The target is an HTH gntR-type domain-containing protein from an Acidobacteriota bacterium, and the sequence shown may be only one domain of it. Domains of this family are typically DNA-binding modules of bacterial transcription regulators.

Target sequence: MTVEIRTNGGCTTMYEPLLARIRSEFVEMPGLHLTLPQAQRLWGLDERTCREILTALVDMRFLARRRNGSFARAPAGG

The binder is a nanobody of 120 residues, numbered here sequentially along the chain rather than by an antibody scheme.

Starting binder sequence: QVQLQESGGGLVQAGGSLRLSCAASGRTDSIDRYAWFRQTPGKEREFVAAINWDGTFSLYADSVKGRLTISRGNAKNTVSLQMNVLKPDDTAVYYCAAVEDTIDRSRSYWGQGTQVTVSS

Predicted complex (target, then binder):
């Protein structure tokens, strides 16, 4: 799989640490579920940034979208 | 280091009310938000409600919305969960959590839990 990485400063300074923080919060708080607007308010993020991070975590199969549109930890194989 | 102590649990009839309290001590000035979770035997912990450090924003699990209210307590470093119209399905151990964010991770601290039992 080929990934285009833009890491040469400026345009991605927030994504990697922020992605790690948000992932960590779902690890630390099992059963947490948030809609996009709730996540924006809880973390103080604009819609685009919040959507990109949550979507990336869904694409990695760490999170899943629930029927009500919220994001939660993907079901573990157990 | 943050320590949390829940109180206010007990036995109540369906339709009744309880008020849970959580007192935080230690290095509480770095806490970004507080939350309540609950757990029944054999199940994973379930999110109930969260509130930011200054009490200006709260959110709730769908299963408790409209019945449970999280709030900052009048005493400093406290958070409360007002529980109304309780149902047998609300029976669980209720845990208070405090969350501290850094640039690249969240850290949580947990209390020992308080039992809530709702009889039908």
């Amino acid at each position: 799989m080929t990934v285009e990485i833009r890491t040469n400063g400026g345009c991605t300074t927030m994504y990697e640490p922020l992605l790690a923080r948000i992932r960590s919060e779902f690890v630390e708080m099992p059963g947490l579920h948030l809609t996009l607007p709730q996540a924006q308010r809880l973390w103080g993020l604009d819609e685009r940034t919040c959507r990109e991070i949550l979507t990336a975590l869904v694409d990695m199969r760490f999170l899943a979208r629930r029927r009500n549109g919220s994001f939660a930890r993907a079901p573990a194989g157990g | 280091q943050v320590q949390l102590q829940e109180s206010g649990g007990g036995l109540v009839q369906a339709g009744g009310s309880l008020r849970l309290s959580c007192a935080a001590s230690g290095r509480t000035d770095s806490i970004d938000r507080y939350a309540w979770f609950r757990q029944t035997p054999g199940k994973e912990r379930e999110f109930v409600a969260a509130i930011n450090w200054d009490g200006t924003f709260s959110l709730y699990a769908d299963s408790v919305k409209g019945r449970l209210t999280i709030s900052r307590g009048n005493a400093k470093n406290t958070v409360s969960l007002q529980m109304n119209v309780l149902k047998p399905d609300d029976t669980a151990v209720y845990y208070c959590a405090a969350v501290e964010d850094t640039i690249d991770r969240s850290r949580s601290y947990w209390g020992q839990g308080t039992q809530v039992t709702v009889s039908s």

The site on the target combines two helical stretches with the loop between them. The first helix presents P17, L18, A20, R21, S24, E25 and E28; the loop runs through M29, P30, G31, L32, H33 and L34; the second helical stretch presents Q38, R41, L42 and W43, with G44 just beyond. The surface is therefore mixed: acidic at E25 and E28, basic at R21 and R41, and greasy around M29, L32, L34 and L42.

In the starting design, CDR3 of the binder runs along the first helix, framework residues F37 and F47 cover the loop, and CDR2 reaches the second helical stretch. Binder R33, in CDR1, forms a salt bridge with target E25 and also rests against L42. All structures and binding outcomes below are computed, not measured, and may be wrong. Each candidate is compared with the running best, which at first is the starting design.

The first candidate carries the replacement F57R in CDR2. In the starting design, F57 lies against target R41 and L42, an aromatic ring beside one charged and one greasy residue. Status of F57R: predicted affinity improved over the running best. The new R57 keeps its contact with R41 and adds a side-chain hydrogen bond to the backbone of R41, while the contact with L42 disappears. Elsewhere, binder F47 gains a backbone-to-backbone hydrogen bond with G31, the backbone of S108 gains one to E28, and L59 loses its contact with L34. A likely reason is that a long polar side chain can hydrogen-bond at this spot where phenylalanine cannot. F57R is carried forward.

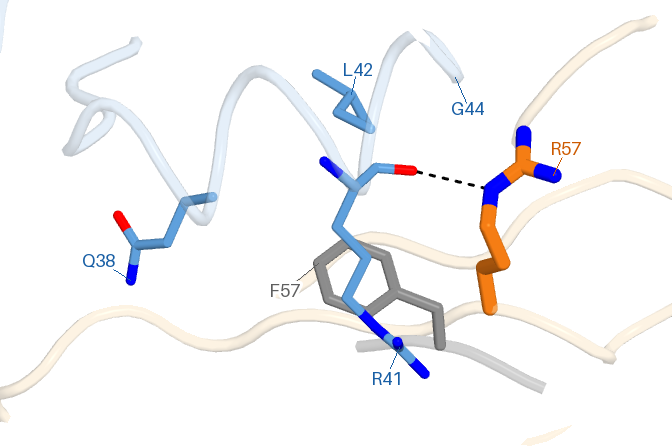
Close-up of F57R, with the old side chain in gray, the new one in orange, and target residues Q38, R41, L42 and G44 in blue. In every panel, a dashed line is a polar contact in that particular model; only those that persist from model to model count as bonds in the text.

The next candidate carries R33M in CDR1. R33 is the residue that pairs with target E25 and touches L42. Model says R33M weakens the predicted interface with the target, and by a large margin. No reliable placement is predicted for M33, so its new contacts cannot be read. Methionine could still offer a greasy surface to L42, but it has no charge to pair with E25, and that loss is the probable cause. R33 stays.

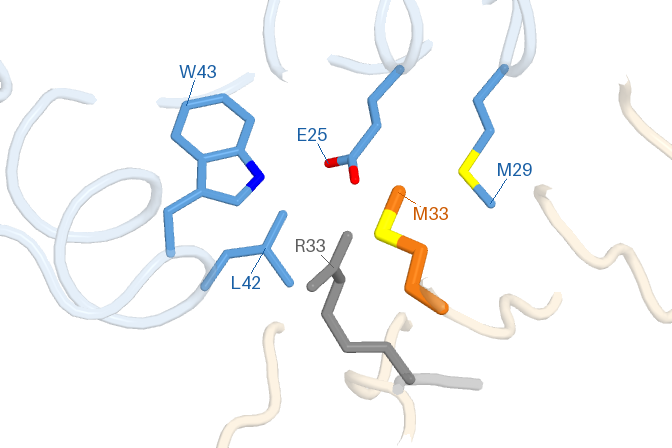
Close-up of R33M, with target residues E25, M29, L42 and W43.

The next candidate combines R33E in CDR1 with T102V in CDR3. R33 has the same role as before, and T102 contributes a backbone hydrogen bond to target R21. R33E+T102V on the target: probable impairment, and a large one. Neither new residue has a trustworthy predicted position. Glutamate would put a negative charge where a positive one had faced E25, so repulsion is a plausible contributor, but the two replacements arrive together and the share of T102V is unknown. The running best is unchanged.

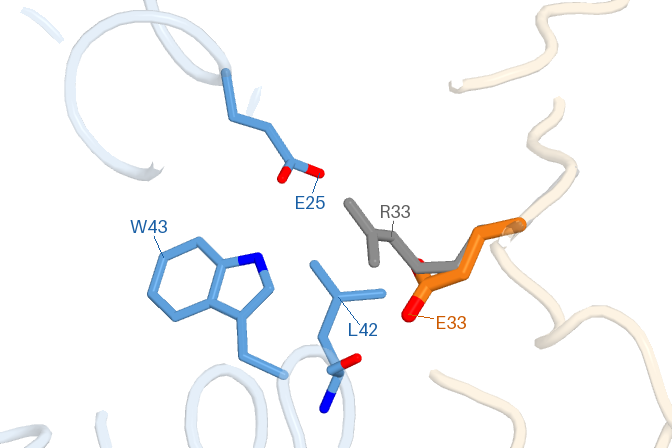
Close-up of R33E, laid onto the earlier design's pose, with target residues E25, L42 and W43.

The next candidate pairs D101G with S106A, both in CDR3. D101 touches target R21 but also lies near E25, which has the same negative charge. S106 touches S24 and E25 and makes a backbone hydrogen bond to S24. Relative to the running best, D101G+S106A seems to favor complex formation with the target, with a large predicted gain. G101 keeps only marginal contact with R21. A106 retains the backbone hydrogen bond to S24 and now touches R21 as well as S24 and E25. Binder D32, in CDR1, gains a salt bridge with R21, and the side chain of S108 gains a hydrogen bond to the backbone of E28. There are costs: I103 loses its backbone hydrogen bond to R21, and R33 now sits near R21, a like charge. Removing an acidic residue from beside E25 probably helps, though the pair cannot be separated into individual contributions. Both replacements are carried forward.

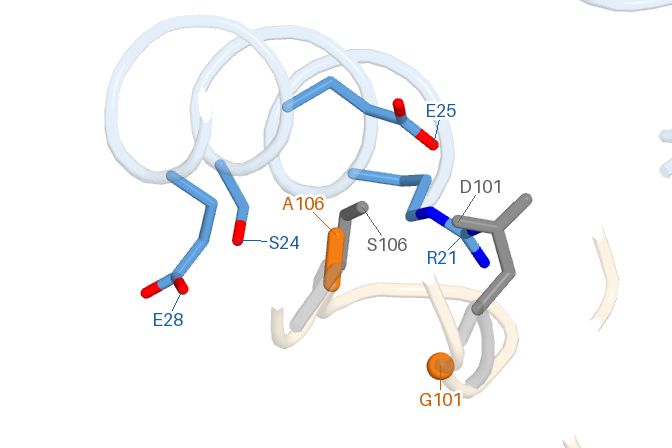
Close-up of D101G and S106A, with target residues R21, S24, E25 and E28.

The next candidate carries V99L in CDR3. V99 makes a greasy contact with target M29. The V99L variant — no gain, no loss in predicted binding. L99 still touches M29 and also reaches E25. Both side chains are hydrophobic and suit M29, while the added contact with an acidic residue probably brings a greasy side chain little benefit. V99 stays.

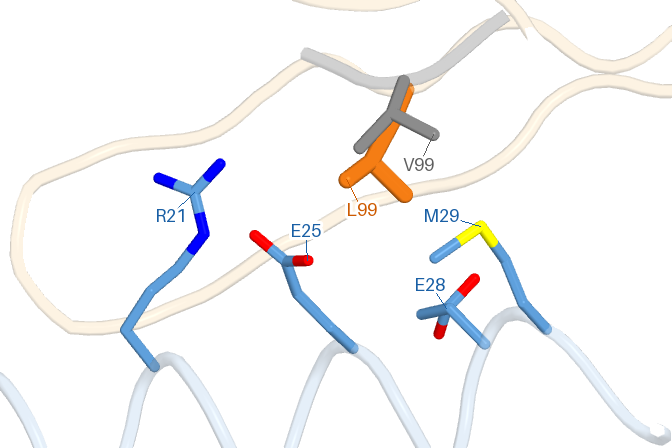
Close-up of V99L, with target residues R21, E25, E28 and M29.

The next candidate carries S108T in CDR3. S108 lies against target E28 and hydrogen-bonds with it through both its backbone and its side chain. Status of S108T: predicted affinity diminished versus the running best. T108 keeps the backbone hydrogen bond and the contact with E28 and adds one with M29, but the side-chain hydrogen bonds are gone. Threonine is bulkier than serine, and that extra size may be poorly accommodated here. S108 stays.

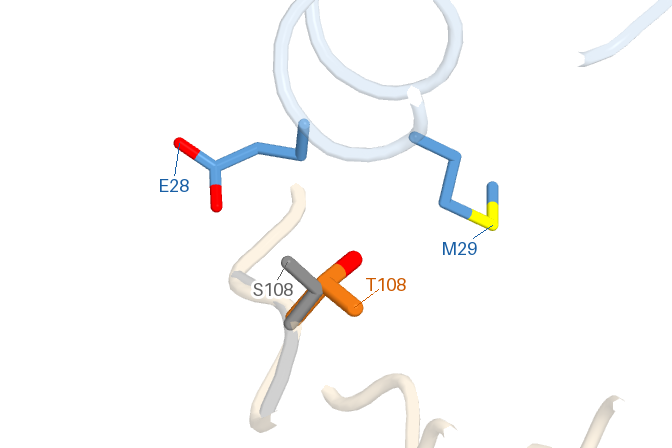
Close-up of S108T, with target residues E28 and M29.

The next candidate joins A106Y and S108L, two enlargements in CDR3. A106 sits against target R21, S24 and E25 with its backbone bonded to S24; S108 is the hydrogen-bonding neighbor of E28. Model says A106Y+S108L weakens the predicted interface with the target, again severely. Neither Y106 nor L108 is placed with confidence. Both side chains are much larger than those they replace, so crowding is a reasonable suspicion, but the pair does not show which one matters more. The running best is unchanged.

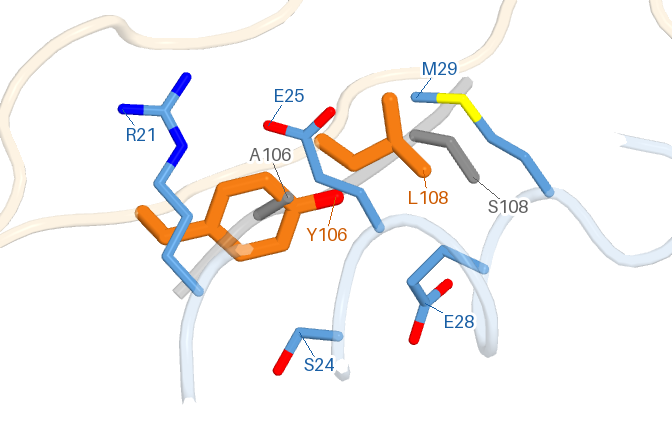
Close-up of A106Y and S108L, with target residues R21, S24, E25, E28 and M29.

The next candidate carries A106H alone, at the same small residue facing R21, S24 and E25. A106H on the target: probable impairment, large in size. The predicted position of H106 is not dependable, so no replacement contacts can be described. Histidine is far bulkier than alanine, and with this single replacement the poor result can be assigned to position 106; lack of room is the likeliest explanation. A106 stays.

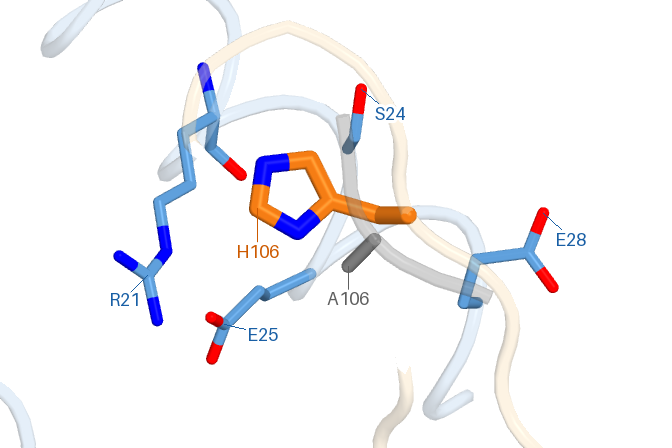
Close-up of A106H, with target residues R21, S24, E25 and E28.

The next candidate combines R105M with A106G in CDR3. R105 has only slight contact with target R21 and S24, whereas A106 is well embedded against R21, S24 and E25. Relative to the running best, R105M+A106G seems to disfavor complex formation with the target, by a large predicted margin. Neither M105 nor G106 has a settled position. Glycine lacks the methyl group of alanine and makes the chain more flexible, which may contribute, but the two replacements are not separated here. The running best is unchanged.

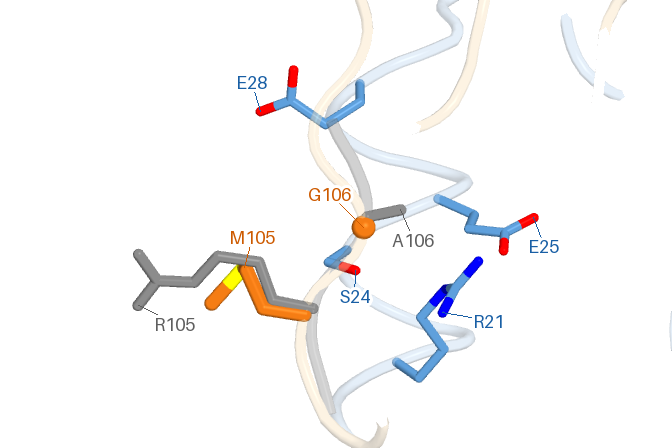
Close-up of R105M and A106G, with target residues R21, S24, E25 and E28.

The next candidate carries V99D, at the CDR3 position that meets target M29. The V99D variant — drop; predicted to bind the target far worse. D99 has no reliable predicted placement. A negatively charged side chain is a poor partner for hydrophobic M29, which probably explains the fall. V99 stays.

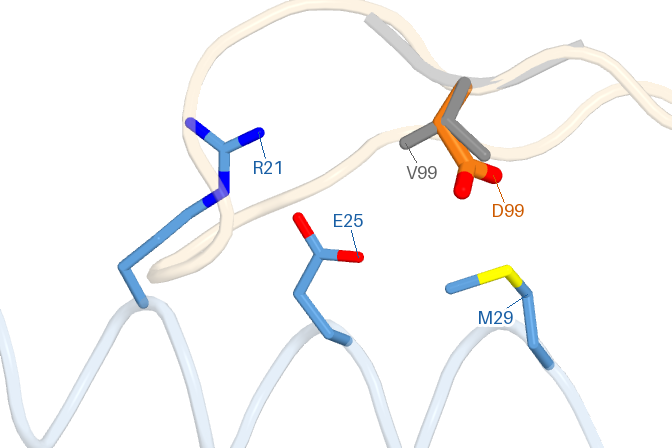
Close-up of V99D, laid onto the earlier design's pose, with target residues R21, E25 and M29.

The next candidate carries G101D and A106T in CDR3. G101 has only a marginal contact with target R21, and A106 keeps its contacts with R21, S24 and E25. Status of G101D+A106T: predicted affinity greatly diminished versus the running best. D101 contacts R21 but again lies near like-charged E25. T106 keeps its backbone hydrogen bond to S24, adds a side-chain one to the backbone of R21, and loses its contact with the R21 side. I103 regains a backbone hydrogen bond to R21, while D32 loses its salt bridge with that residue. The returning negative charge near E25 is a likely liability, although A106T may share the blame. Neither replacement is kept.

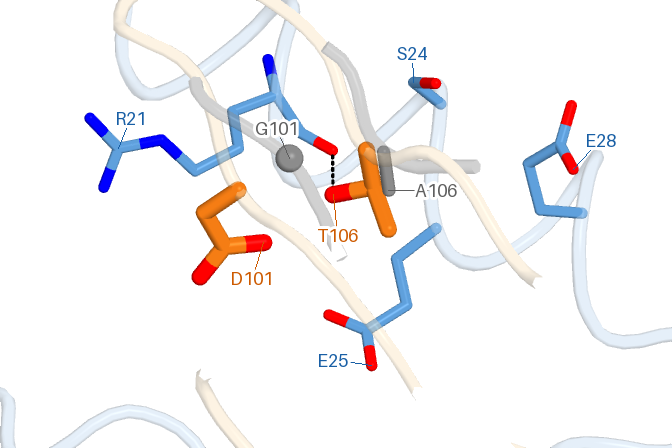
Close-up of G101D and A106T, with target residues R21, S24, E25 and E28.

The next candidate carries D32G in CDR1. D32 forms the salt bridge with target R21. Model says D32G weakens the predicted interface with the target, by a wide margin. G32 has no steady contact with the target. The backbone of binder E100 gains a hydrogen bond to R21, but F37 loses its contact with G31, and F47 loses its backbone hydrogen bond there. Loss of the charge pair with R21 is the simplest explanation. D32 stays.

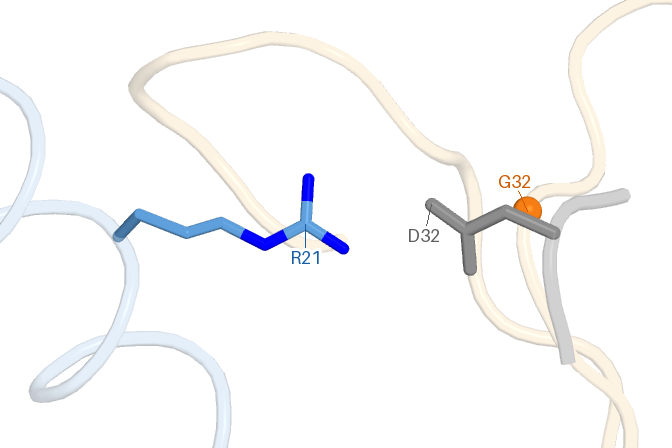
Close-up of D32G, with target residue R21.

The next candidate combines S58A in CDR2 with S108T in CDR3. S58 makes a backbone hydrogen bond to target R41, and S108 has the E28 contacts already described. S58A+S108T on the target: probable impairment, plain rather than drastic. A58 preserves the backbone hydrogen bond to R41. T108 again keeps its backbone bond to E28, touches E28 and M29, and lacks the side-chain hydrogen bonds. The result resembles that of S108T alone, so the larger residue at 108 may account for it, with no sign that S58A compensates. The running best is unchanged.

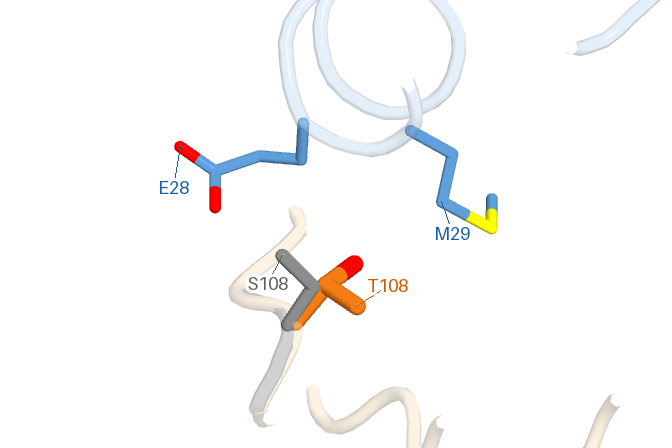
Close-up of S108T in the S58A+S108T candidate, with target residues E28 and M29.

The next candidate carries S108A, which removes the hydroxyl of the serine that bonds with target E28. Relative to the running best, S108A seems to favor complex formation with the target, a plain predicted gain. A108 keeps the backbone hydrogen bond to E28 and its contact with that residue. Binder W110 gains a side-chain hydrogen bond to the backbone of E28. S108T also gave up the serine's side-chain bonds yet fared worse, so small size, more than hydrogen-bonding ability, appears to be what counts here. S108A is carried forward.

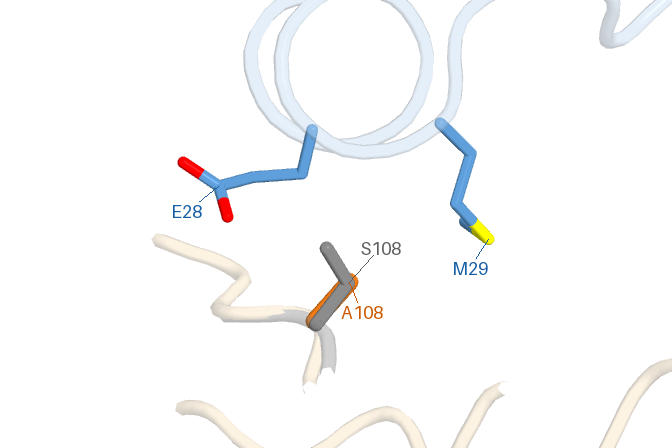
Close-up of S108A, with target residues E28 and M29.

The next candidate carries I103F in CDR3. I103 makes a hydrophobic contact with target P17. The I103F variant — no gain, no loss in predicted binding. F103 touches P17 as before. Both residues are hydrophobic, so either probably suits this contact. I103 stays.

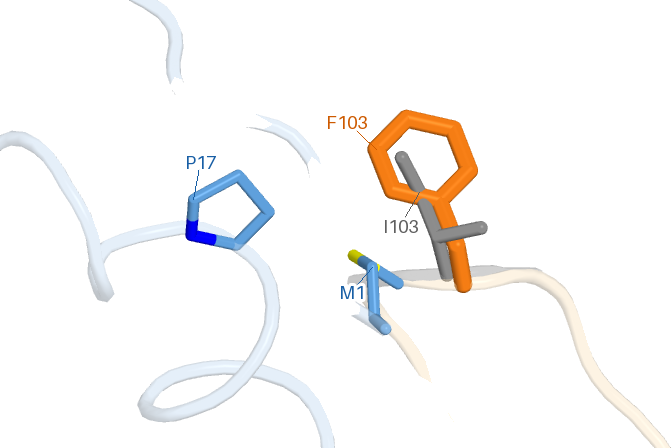
Close-up of I103F, with target residues M1 and P17.

The next candidate carries R105L in CDR3, where R105 only grazes target R21 and S24. Status of R105L: predicted affinity retained from the running best. L105 has the same faint contact with the same two residues. With so little of the side chain engaged, its charge probably matters little. R105 stays.

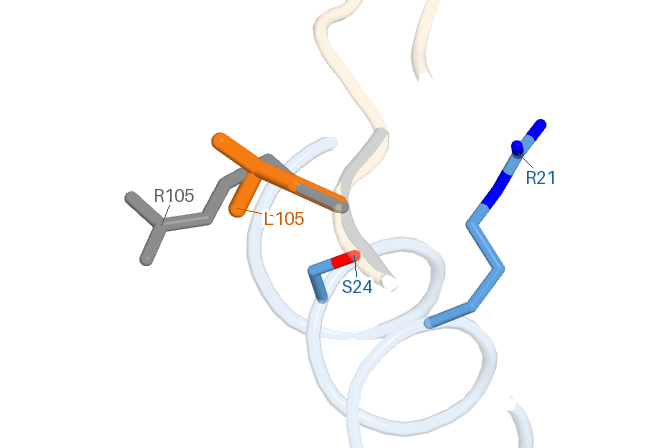
Close-up of R105L, with target residues R21 and S24.

The next candidate carries L59Y in CDR2. L59 lies against target Q38, R41 and L42. Model says L59Y weakens the predicted interface with the target, and strongly. Y59 still touches R41 and L42 but no longer Q38. Tyrosine's larger, more polar side chain may fit less well, though this modest change in contacts does not fully explain so large a fall. L59 stays.

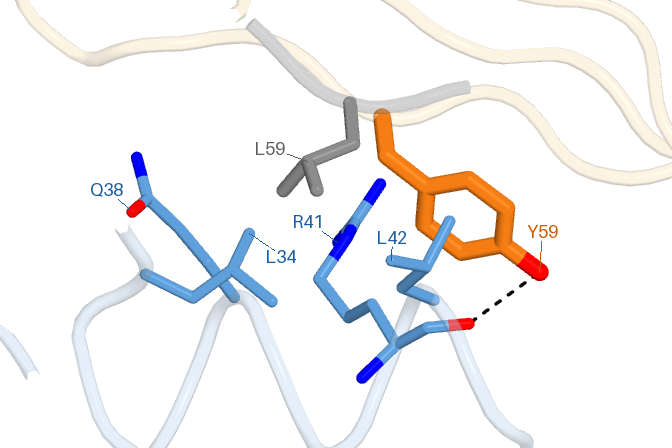
Close-up of L59Y, with target residues L34, Q38, R41 and L42.

The overall best is therefore the candidate that carries F57R, D101G, S106A and S108A together. It is predicted to bind far better than the starting design, and its modelled interface is confident.

Best binder sequence: QVQLQESGGGLVQAGGSLRLSCAASGRTDSIDRYAWFRQTPGKEREFVAAINWDGTRSLYADSVKGRLTISRGNAKNTVSLQMNVLKPDDTAVYYCAAVEGTIDRARAYWGQGTQVTVSS

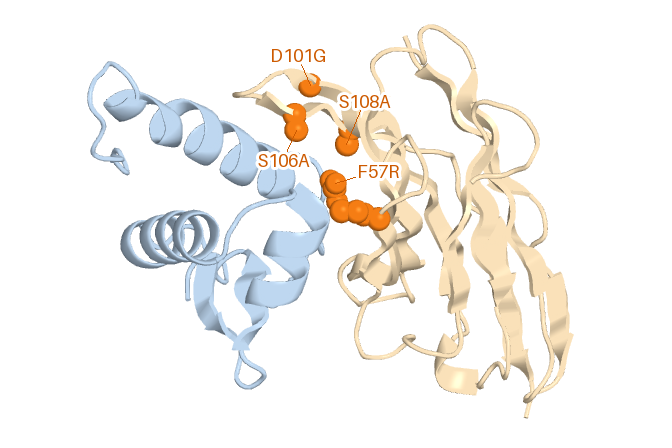
The whole complex of the best design, with the target in pale blue, the binder in pale orange, and the side chains that differ from the start as orange spheres.

Taken together, the predictions favor a binder that matches this target's charges one by one. Position 33 wants a positive side chain opposite E25: methionine there is predicted to be much worse, as is glutamate, although the latter was tried alongside T102V. Position 32 wants its aspartate, which pairs with R21. An acidic residue at 101 is best avoided because it lies near E25, and glycine is the favored choice, though both tests of this position also changed 106.

Along the first helix, the predictions favor small residues in CDR3. Alanine suits 106, where histidine alone is strongly disfavored; tyrosine, threonine and glycine also appear in poor candidates, but always with a second replacement. Alanine is also favored at 108, ahead of serine, with threonine behind both.

The greasy contacts need hydrophobic side chains. Position 99, facing M29, accepts valine or leucine but not aspartate, and position 103, facing P17, accepts isoleucine or phenylalanine. Position 59 favors leucine over tyrosine against Q38, R41 and L42, while nearby position 57 favors arginine over phenylalanine beside R41. Framework F37 and F47 cover the loop around M29, G31 and L32 in the best design, but neither was varied, so their importance is untested. Position 105 has little contact and tolerates arginine or leucine, which makes it a less promising place to seek gains.